Researcher: A phenylalanine is the only aromatic residue in this site on Psb28, a photosystem II protein from Prochlorococcus, and it sits on a strand beside a helix.

The target sequence is MTKINENVAIQFVKGENEKDQPEIRLFRNLDGKKGKAVYKFYKPKTITLTNYKSVQRMFLIDSEGVLSTKKIDLSISEDHVKEVKSTYNWNSEEEFERFMRFASRYANSLSQN

The starting nanobody is QVQLQESGGGLVQAGGSLRLSCAASGRTDSIKLMAWFRQTPGKEREFVAAIHRKVSITLYADSVKGRLTISRGNAKNTVSLQMNVLKPDDTAVYYCAALRTLDVDPVAYWGQGTQVTVSS

Here is the predicted structure of the unmutated complex.
């Protein structure tokens, strides 16, 4: 059983929590039913030149379960992964509210202390 | 108990840039987001952008994607709105706002507003 510190995590590699804080930008349309969250990780520690080709999803993990997206763009330099950009979309108010509960829990876990 | 002071508004030609600033003072401990709204005469205030007080989370209205950027300012409890490639449709009074949740509704505190006018 994998231990998840603080019960909130983002993973690209199964079982390996991302340690550094990403830049997170959220966009909503006028009616609020559709939108997206764009996550940018600079020099992610879990994704390397040896494993980056196997990275297919970003997982957003909290006490309610797991959300995921396969919309991932990698920027690679000759000696490391420079940036990972992933995009999570929602298409209903219910999906937005579920995502926002994750985002709030994640923000709270980062701002403790 | 929170006061918000905007600055940086003015007149600018279409295609130009402008940087708005907002400073918060008072009892800010319950504030999670600082935000910008804008309003044209006869319309309701429209959400523009928000930034989380401590972590790297920003929110944007889809209508301003890529042209407007919210960031933390140099001074404590200060946020900025960088406005690029301005269009006449960006003409509005821009209000700083403070929010207690990650939702942009309801707003807890408003600033007095600063006018931005984009000439064609």
């Amino acid at each position: 059983m994998t231990k998840i510190n603080e019960n909130v995590a983002i993973q690209f590699v199964k079982g390996e929590n991302e340690k550094d804080q990403p830049e997170i930008r959220l966009f909503r349309n006028l009616d609020g039913k559709k939108g997206k969250a764009v996550y940018k990780f600079y020099k992610p520690k879990t994704i390397t030149l040896t494993n980056y080709k196997s990275v297919q999803r970003m997982f957003l993990i909290d006490s309610e379960g797991v959300l995921s997206t396969k919309k991932i763009d990698l920027s690679i330099s000759e000696d490391h992964v420079k940036e990972v950009k992933s995009t999570y979309n929602w298409n209903s108010e219910e999906e937005f509210e579920r995502f926002m509960r994750f985002a709030s829990r994640y923000a709270n876990s980062l701002s403790q202390n | 108990q929170v006061q918000l002071q905007e600055s940086g508004g003015g007149l600018v030609q279409a295609g130009g840039s402008l940087r708005l600033s907002c400073a918060a003072s008072g009892r800010t401990d319950s504030i999670k987001l600082m935000a910008w709204f804008r309003q044209t005469p006869g319309k309701e205030r429209e959400f523009v952008a928000a930034i989380h007080r401590k972590v790297s989370i920003t929110l944007y209205a889809d209508s301003v994607k890529g042209r407007l950027t919210i960031s933390r300012g140099n001074a404590k409890n200060t946020v900025s709105l960088q406005m690029n490639v301005l269009k006449p449709d960006d003409t509005a009074v821009y209000y700083c706002a403070a929010l207690r949740t990650l939702d942009v509704d309801p707003v807890a505190y408003w600033g007095q507003g600063t006018q931005v006018t984009v000439s064609s």

Numbering runs sequentially along each chain, without an antibody scheme. How do the two meet?

Modeller: Every structure and binding outcome here is a computed prediction, not a measurement. The binder's CDR2 and adjoining framework form backbone hydrogen bonds with the target strand at I24, L26 and R28, and binder Y60 rests against that phenylalanine, F27. Side chains from CDR2 and CDR3 reach the target helix between M100 and S111. We compare each design with the parent, the best design so far.

Researcher: Binder L102, in CDR3, lies against M100, A103 and S104 on that helix. True or false: L102V would cost the binder some binding.

Modeller: True, the predicted loss is large, and no reliable complex emerges. Valine is shorter and branches near the backbone, so it probably cannot reach the helix as leucine does.

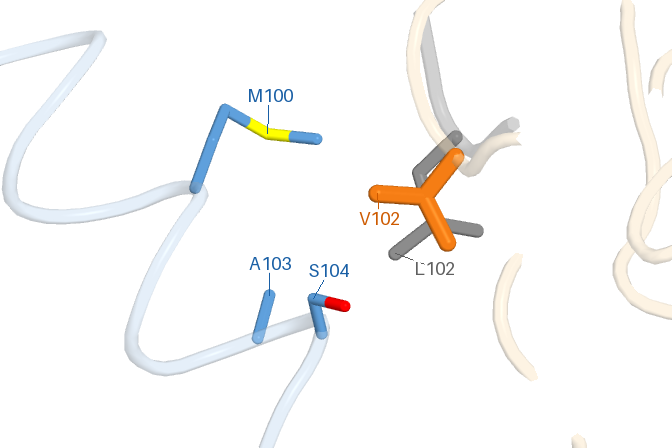
L102V beside target M100, A103 and S104, with the old side chain gray, the new one orange and target residues blue. Each close-up shows one of several predicted models, with close polar atoms joined by dashes; the text counts only contacts that most of the models share.

Researcher: Binder S30, in CDR1, has no consistent contact with the target. Rate S30G as positive, negative or null for affinity.

Modeller: Positive, the prediction says, and this design becomes the parent. Glycine makes no consistent contact either, so the interface offers no explanation. Its backbone freedom might let the loop settle more comfortably.

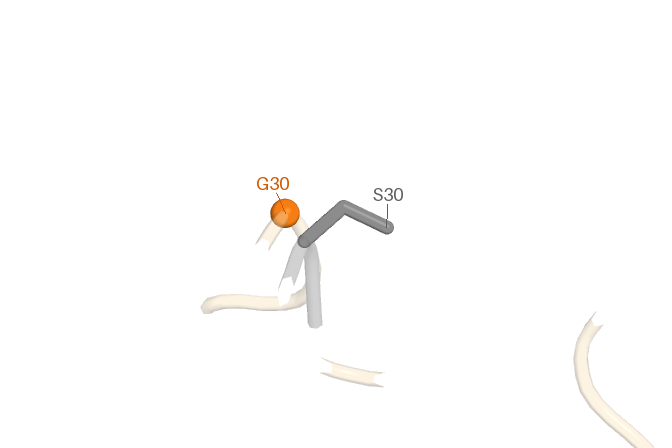
S30G, with no target residue near enough to be drawn.

Researcher: Binder T58, in CDR2, pairs its backbone with target I24 and L26, and its side chain hydrogen-bonds to the I24 backbone. Would you expect T58Q to help engagement?

Modeller: No, predicted engagement seems unaffected, so the parent stays. Glutamine keeps the backbone pairing and trades the side-chain bond for a hydrogen bond and contact with target R25. Binder V55 also loses target A107, and binder L102 loses A103. The gains and losses may cancel.

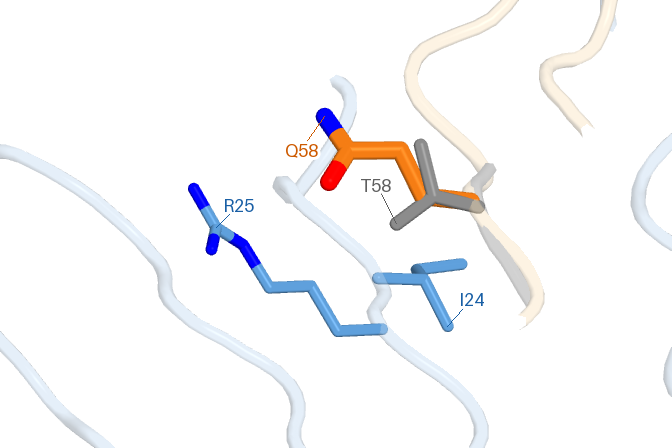
T58Q beside target I24 and R25.

Researcher: Binder S56, also in CDR2, shares a backbone hydrogen bond with target I24. For binding, is S56T an upgrade or a downgrade?

Modeller: A predicted downgrade. Threonine keeps that bond and adds one to the backbone of target P22, so the contacts don't explain the loss. Its extra methyl may be awkward where the strands begin to pair.

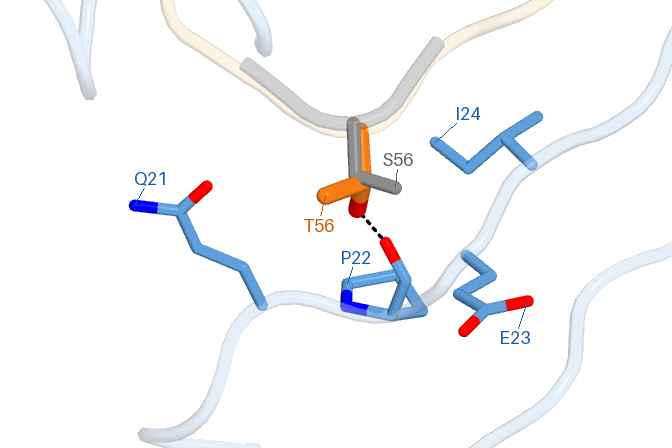
S56T beside target Q21, P22, E23 and I24.

Researcher: Binder I57, in CDR2, touches both I24 on the target strand and A107 on the helix. True or false: I57V would weaken binding.

Modeller: True, predicted binding falls sharply, and the binder has no dependable placement. Valine is only one carbon smaller, but that may leave the hydrophobic space between strand and helix underfilled.

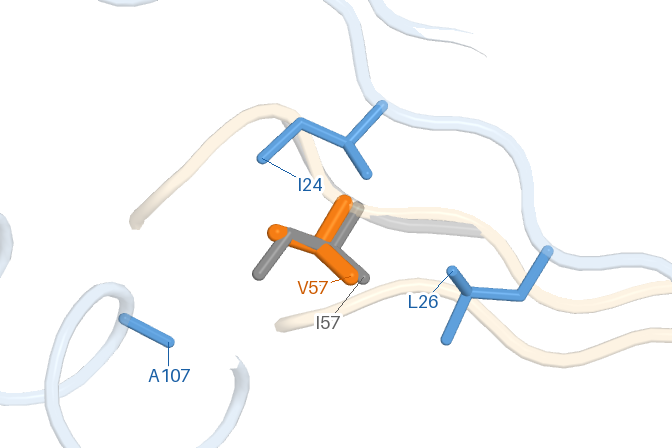
I57V beside target I24, L26 and A107.

Researcher: Back to binder S56 and its backbone bond with target I24. Is S56Y positive, negative or null for affinity?

Modeller: Negative, by the prediction. Tyrosine keeps the pairing, lies against target Q21 and E23, and gains a backbone hydrogen bond to Q21. As with threonine, added contacts come with a poorer outcome, which suggests that this position prefers a small side chain.

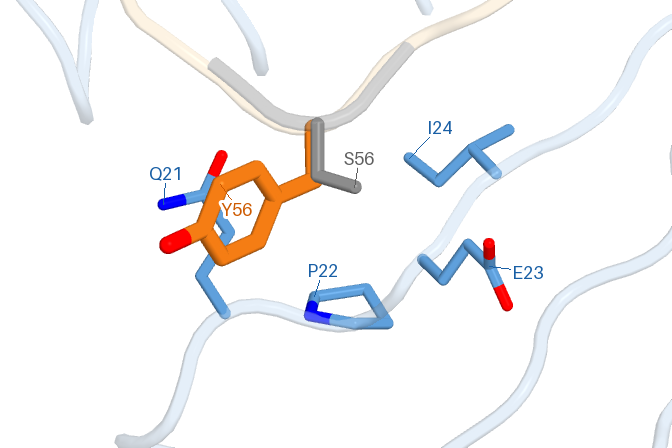
S56Y beside target Q21, P22, E23 and I24.

Researcher: Binder H52, in CDR2, only grazes target A107 in the parent. Should H52I help the binder engage?

Modeller: No, it is predicted to hinder engagement severely, leaving the complex unresolved. So light a contact hardly accounts for that. Histidine may support the shape of CDR2 in a way that branched, nonpolar isoleucine cannot.

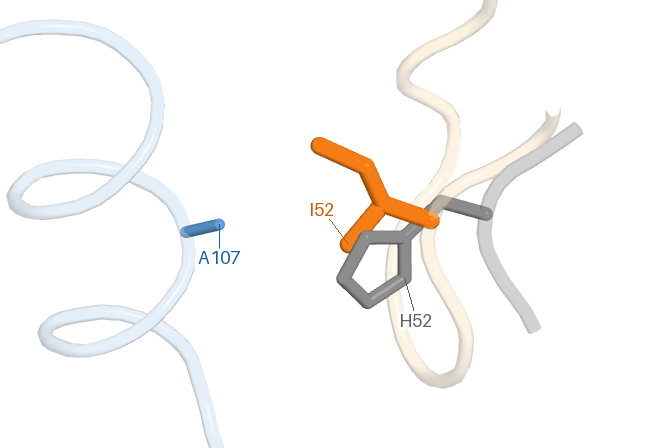
H52I beside target A107.

Researcher: Binder V55, in CDR2, nestles against target Q21, A107 and L110. Is V55A an upgrade or a downgrade?

Modeller: A large predicted downgrade, with no trustworthy binding arrangement. Alanine lacks valine's two branching methyls, which probably provide the hydrophobic fit against this end of the helix.

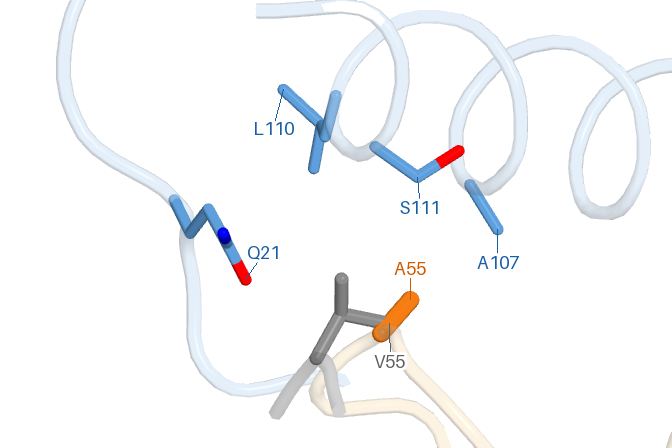
V55A beside target Q21, A107, L110 and S111.

Researcher: Take binder L102 again, on target M100, A103 and S104. True or false: L102F would give up some binding.

Modeller: True, the modelled binding is weaker. Phenylalanine touches the same residues, and binder D62 gains contact with target R28. The ring evidently reaches the helix, but its flat, rigid shape may fit less well than leucine's.

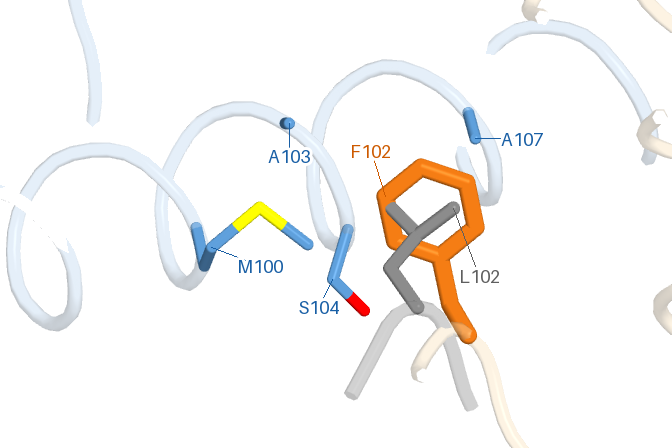
L102F beside target M100, A103, S104 and A107.

Researcher: Binder L59, in CDR2, rests on target L26. How would you rate L59Y for affinity?

Modeller: Strongly negative in the prediction, which finds no convincing way to seat the binder. Leucine against leucine is a compact, nonpolar match. A longer ring with a hydroxyl may crowd it and disturb the backbone pairing on either side.

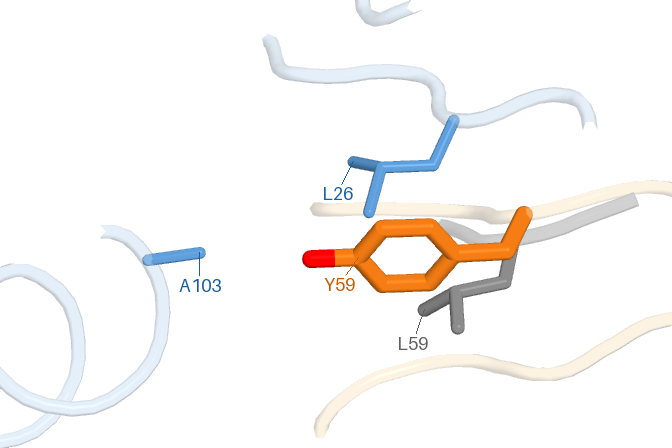
L59Y laid onto the parent's pose, beside target L26 and A103.

Researcher: Would you expect L102A to help, where the binder's leucine meets target M100, A103 and S104?

Modeller: No, the expected loss of binding is large, and the binder's position becomes uncertain. Alanine, like valine, is probably too short to bridge from CDR3 to the helix.

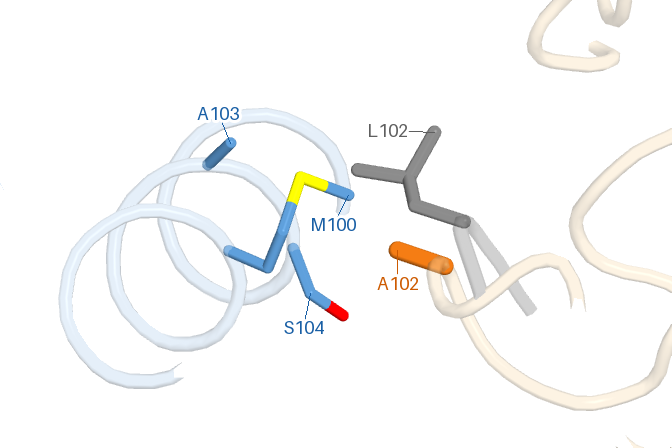
L102A beside target M100, A103 and S104.

Researcher: Binder V107, in CDR3, makes no lasting contact with the target. Is V107P an upgrade or a downgrade?

Modeller: A downgrade, as computed. Proline also stays clear of the target, yet binder K54 loses target S111 and binder I57 loses target A107. Proline restricts the backbone, so it may reshape CDR3 and indirectly shift how CDR2 meets the helix.

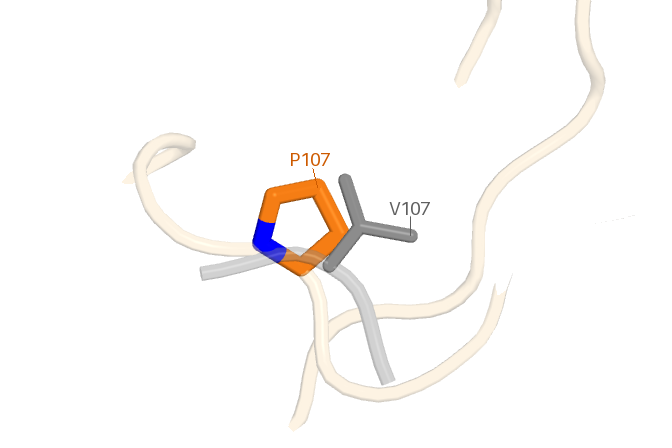
V107P, with no target residue near enough to be drawn.

Researcher: Return to binder V55, against target Q21, A107 and L110. True or false: V55Q would cost binding.

Modeller: True, and the predicted cost is heavy, with no settled complex. Glutamine brings a polar amide to a largely nonpolar patch. Taken with alanine, this suggests the spot needs both hydrophobic character and enough bulk near the backbone.

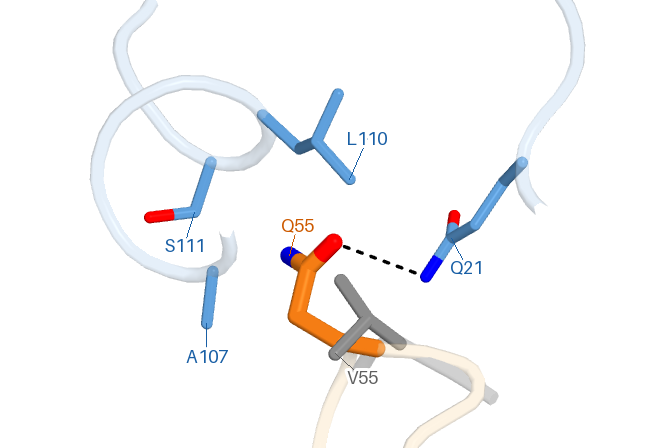
V55Q beside target Q21, A107, L110 and S111.

Researcher: Rate I57E for affinity, given that the binder's isoleucine sits against target I24 and A107.

Modeller: Very negative, according to the prediction, and the binder cannot be placed with confidence. Glutamate would put a charge among nonpolar side chains, probably shedding water with nothing to compensate.

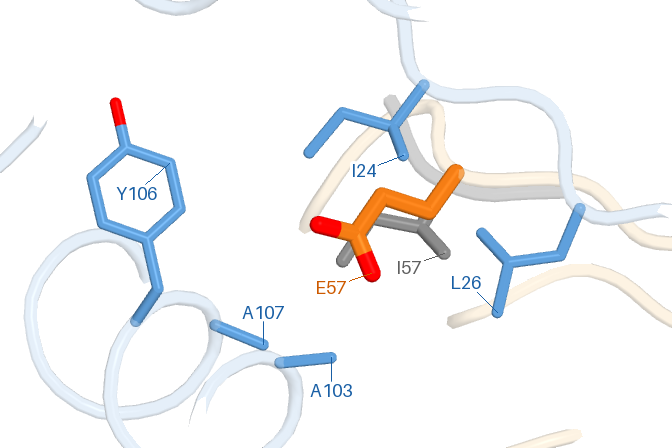
I57E laid onto the parent's pose, beside target I24, L26, A103, Y106 and A107.

Researcher: Would L102M improve engagement over the leucine that touches target M100, A103 and S104?

Modeller: No, modelled engagement is about the same, and the parent stays. Methionine keeps M100 and S104 but loses A103, while binder K32 gains a hydrogen bond to target N108. A flexible hydrophobic chain of similar volume seems a fair stand-in for leucine.

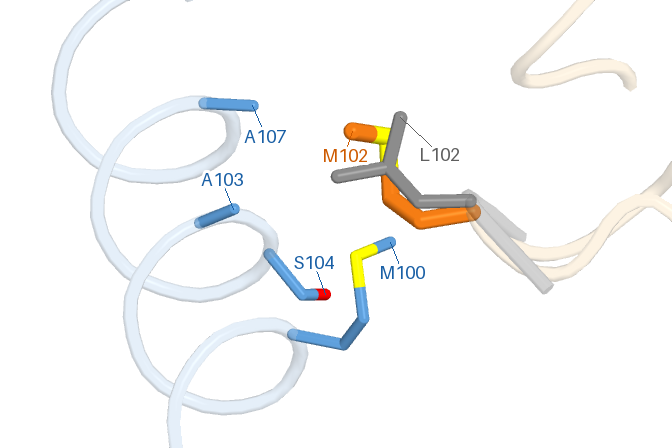
L102M beside target M100, A103, S104 and A107.

Researcher: And L102W, replacing that same leucine on target M100, A103 and S104: upgrade or downgrade?

Modeller: A downgrade in predicted binding. Tryptophan touches M100 and S104 but not A103, and binder L59 picks up target R28. Both aromatic rings fare better than the short side chains and worse than leucine or methionine, so reach probably matters first and shape second.

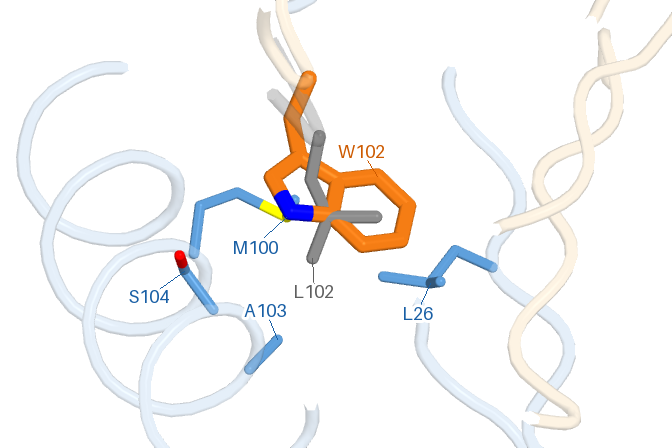
L102W beside target L26, M100, A103 and S104.

Researcher: Consider binder I57 again, between target I24 and A107. True or false: I57L would lose some binding.

Modeller: False, it gains predicted binding, and this design becomes the parent, carrying S30G/I57L. Leucine keeps I24 but not A107. Binder V55 also loses A107, and binder T58 loses its side-chain bond to the I24 backbone. Those losses don't explain a gain. Leucine retains the nonpolar volume that valine and glutamate lack, and branching farther from the backbone may give an easier fit.

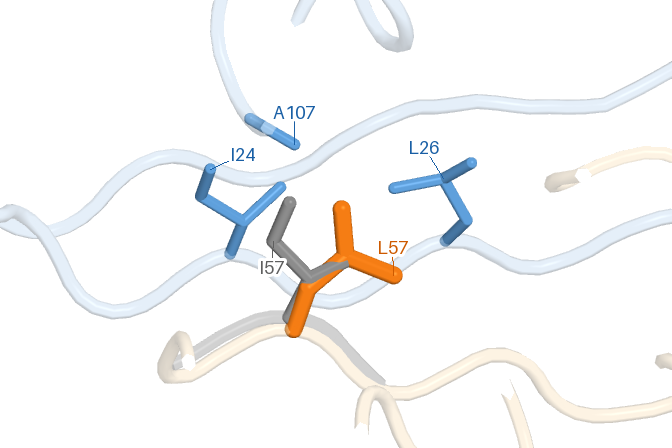
I57L beside target I24, L26 and A107.

Researcher: In this parent, binder T58 holds target I24 and L26 through its backbone alone. Is T58W positive, negative or null for affinity?

Modeller: Positive, as predicted, so the substitution is kept. The backbone pairing remains, and tryptophan lies against target E23 and R25. Binder S56 gains contact with E23, while binder V55 loses Q21. Neighbouring side chains on a strand point opposite ways, so position 58 faces away from the hydrophobic space that 57 fills. There a broad ring can probably cover the long glutamate and arginine side chains better than glutamine could, although glutamine was assessed in an earlier parent.

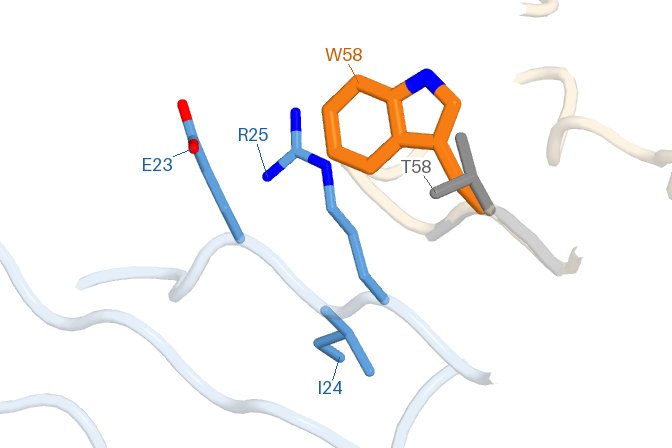
T58W beside target E23, I24 and R25.

Researcher: Which design is best overall?

Modeller: S30G/I57L/T58W. It is predicted to bind far better than the starting nanobody, and its modelled interface is confident.

Its sequence is QVQLQESGGGLVQAGGSLRLSCAASGRTDGIKLMAWFRQTPGKEREFVAAIHRKVSLWLYADSVKGRLTISRGNAKNTVSLQMNVLKPDDTAVYYCAALRTLDVDPVAYWGQGTQVTVSS

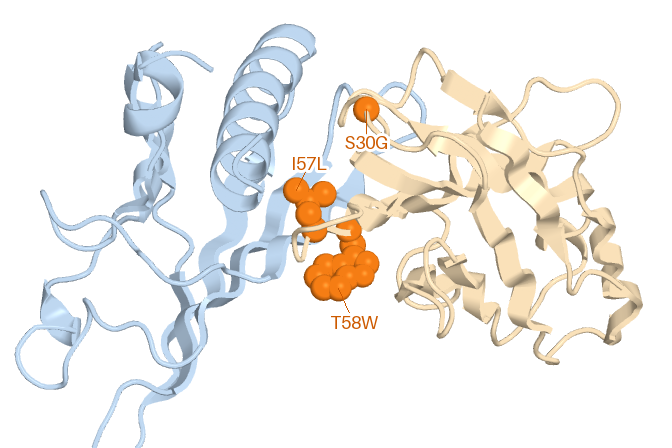
The whole final complex, with the target pale blue, the binder pale orange and the side chains that differ from the start as orange spheres.

Researcher: What does this target want from a binder?

Modeller: The predictions favor a binder that pairs with the target strand, using the backbones of S56, W58, Y60 and D62 along target I24, L26 and R28. Around that pairing they favor well-sized aliphatic side chains: V55 against target L110 and S111, L57 against I24, L59 against L26, and L102 against M100, A103 and S104, where methionine also serves. On the strand's other face they favor a broad aromatic at 58, over target E23 and R25.

Binder Y60 and K65 against target F27, E46 against L30 and K54 against S111 complete the modelled interface. None of these was varied, so the cost of binder K65 lying near the like-charged target K36 is unknown.

The predictions also favor keeping the binder's S56 and H52, with glycine at 30. They disfavor shrinking 55, 57 or 102, glutamine at 55, a charge at 57, the aromatic rings tried at 56, 59 and 102, and proline at binder position 107. At this site, side-chain fit seems a better guide to predicted binding than added contacts.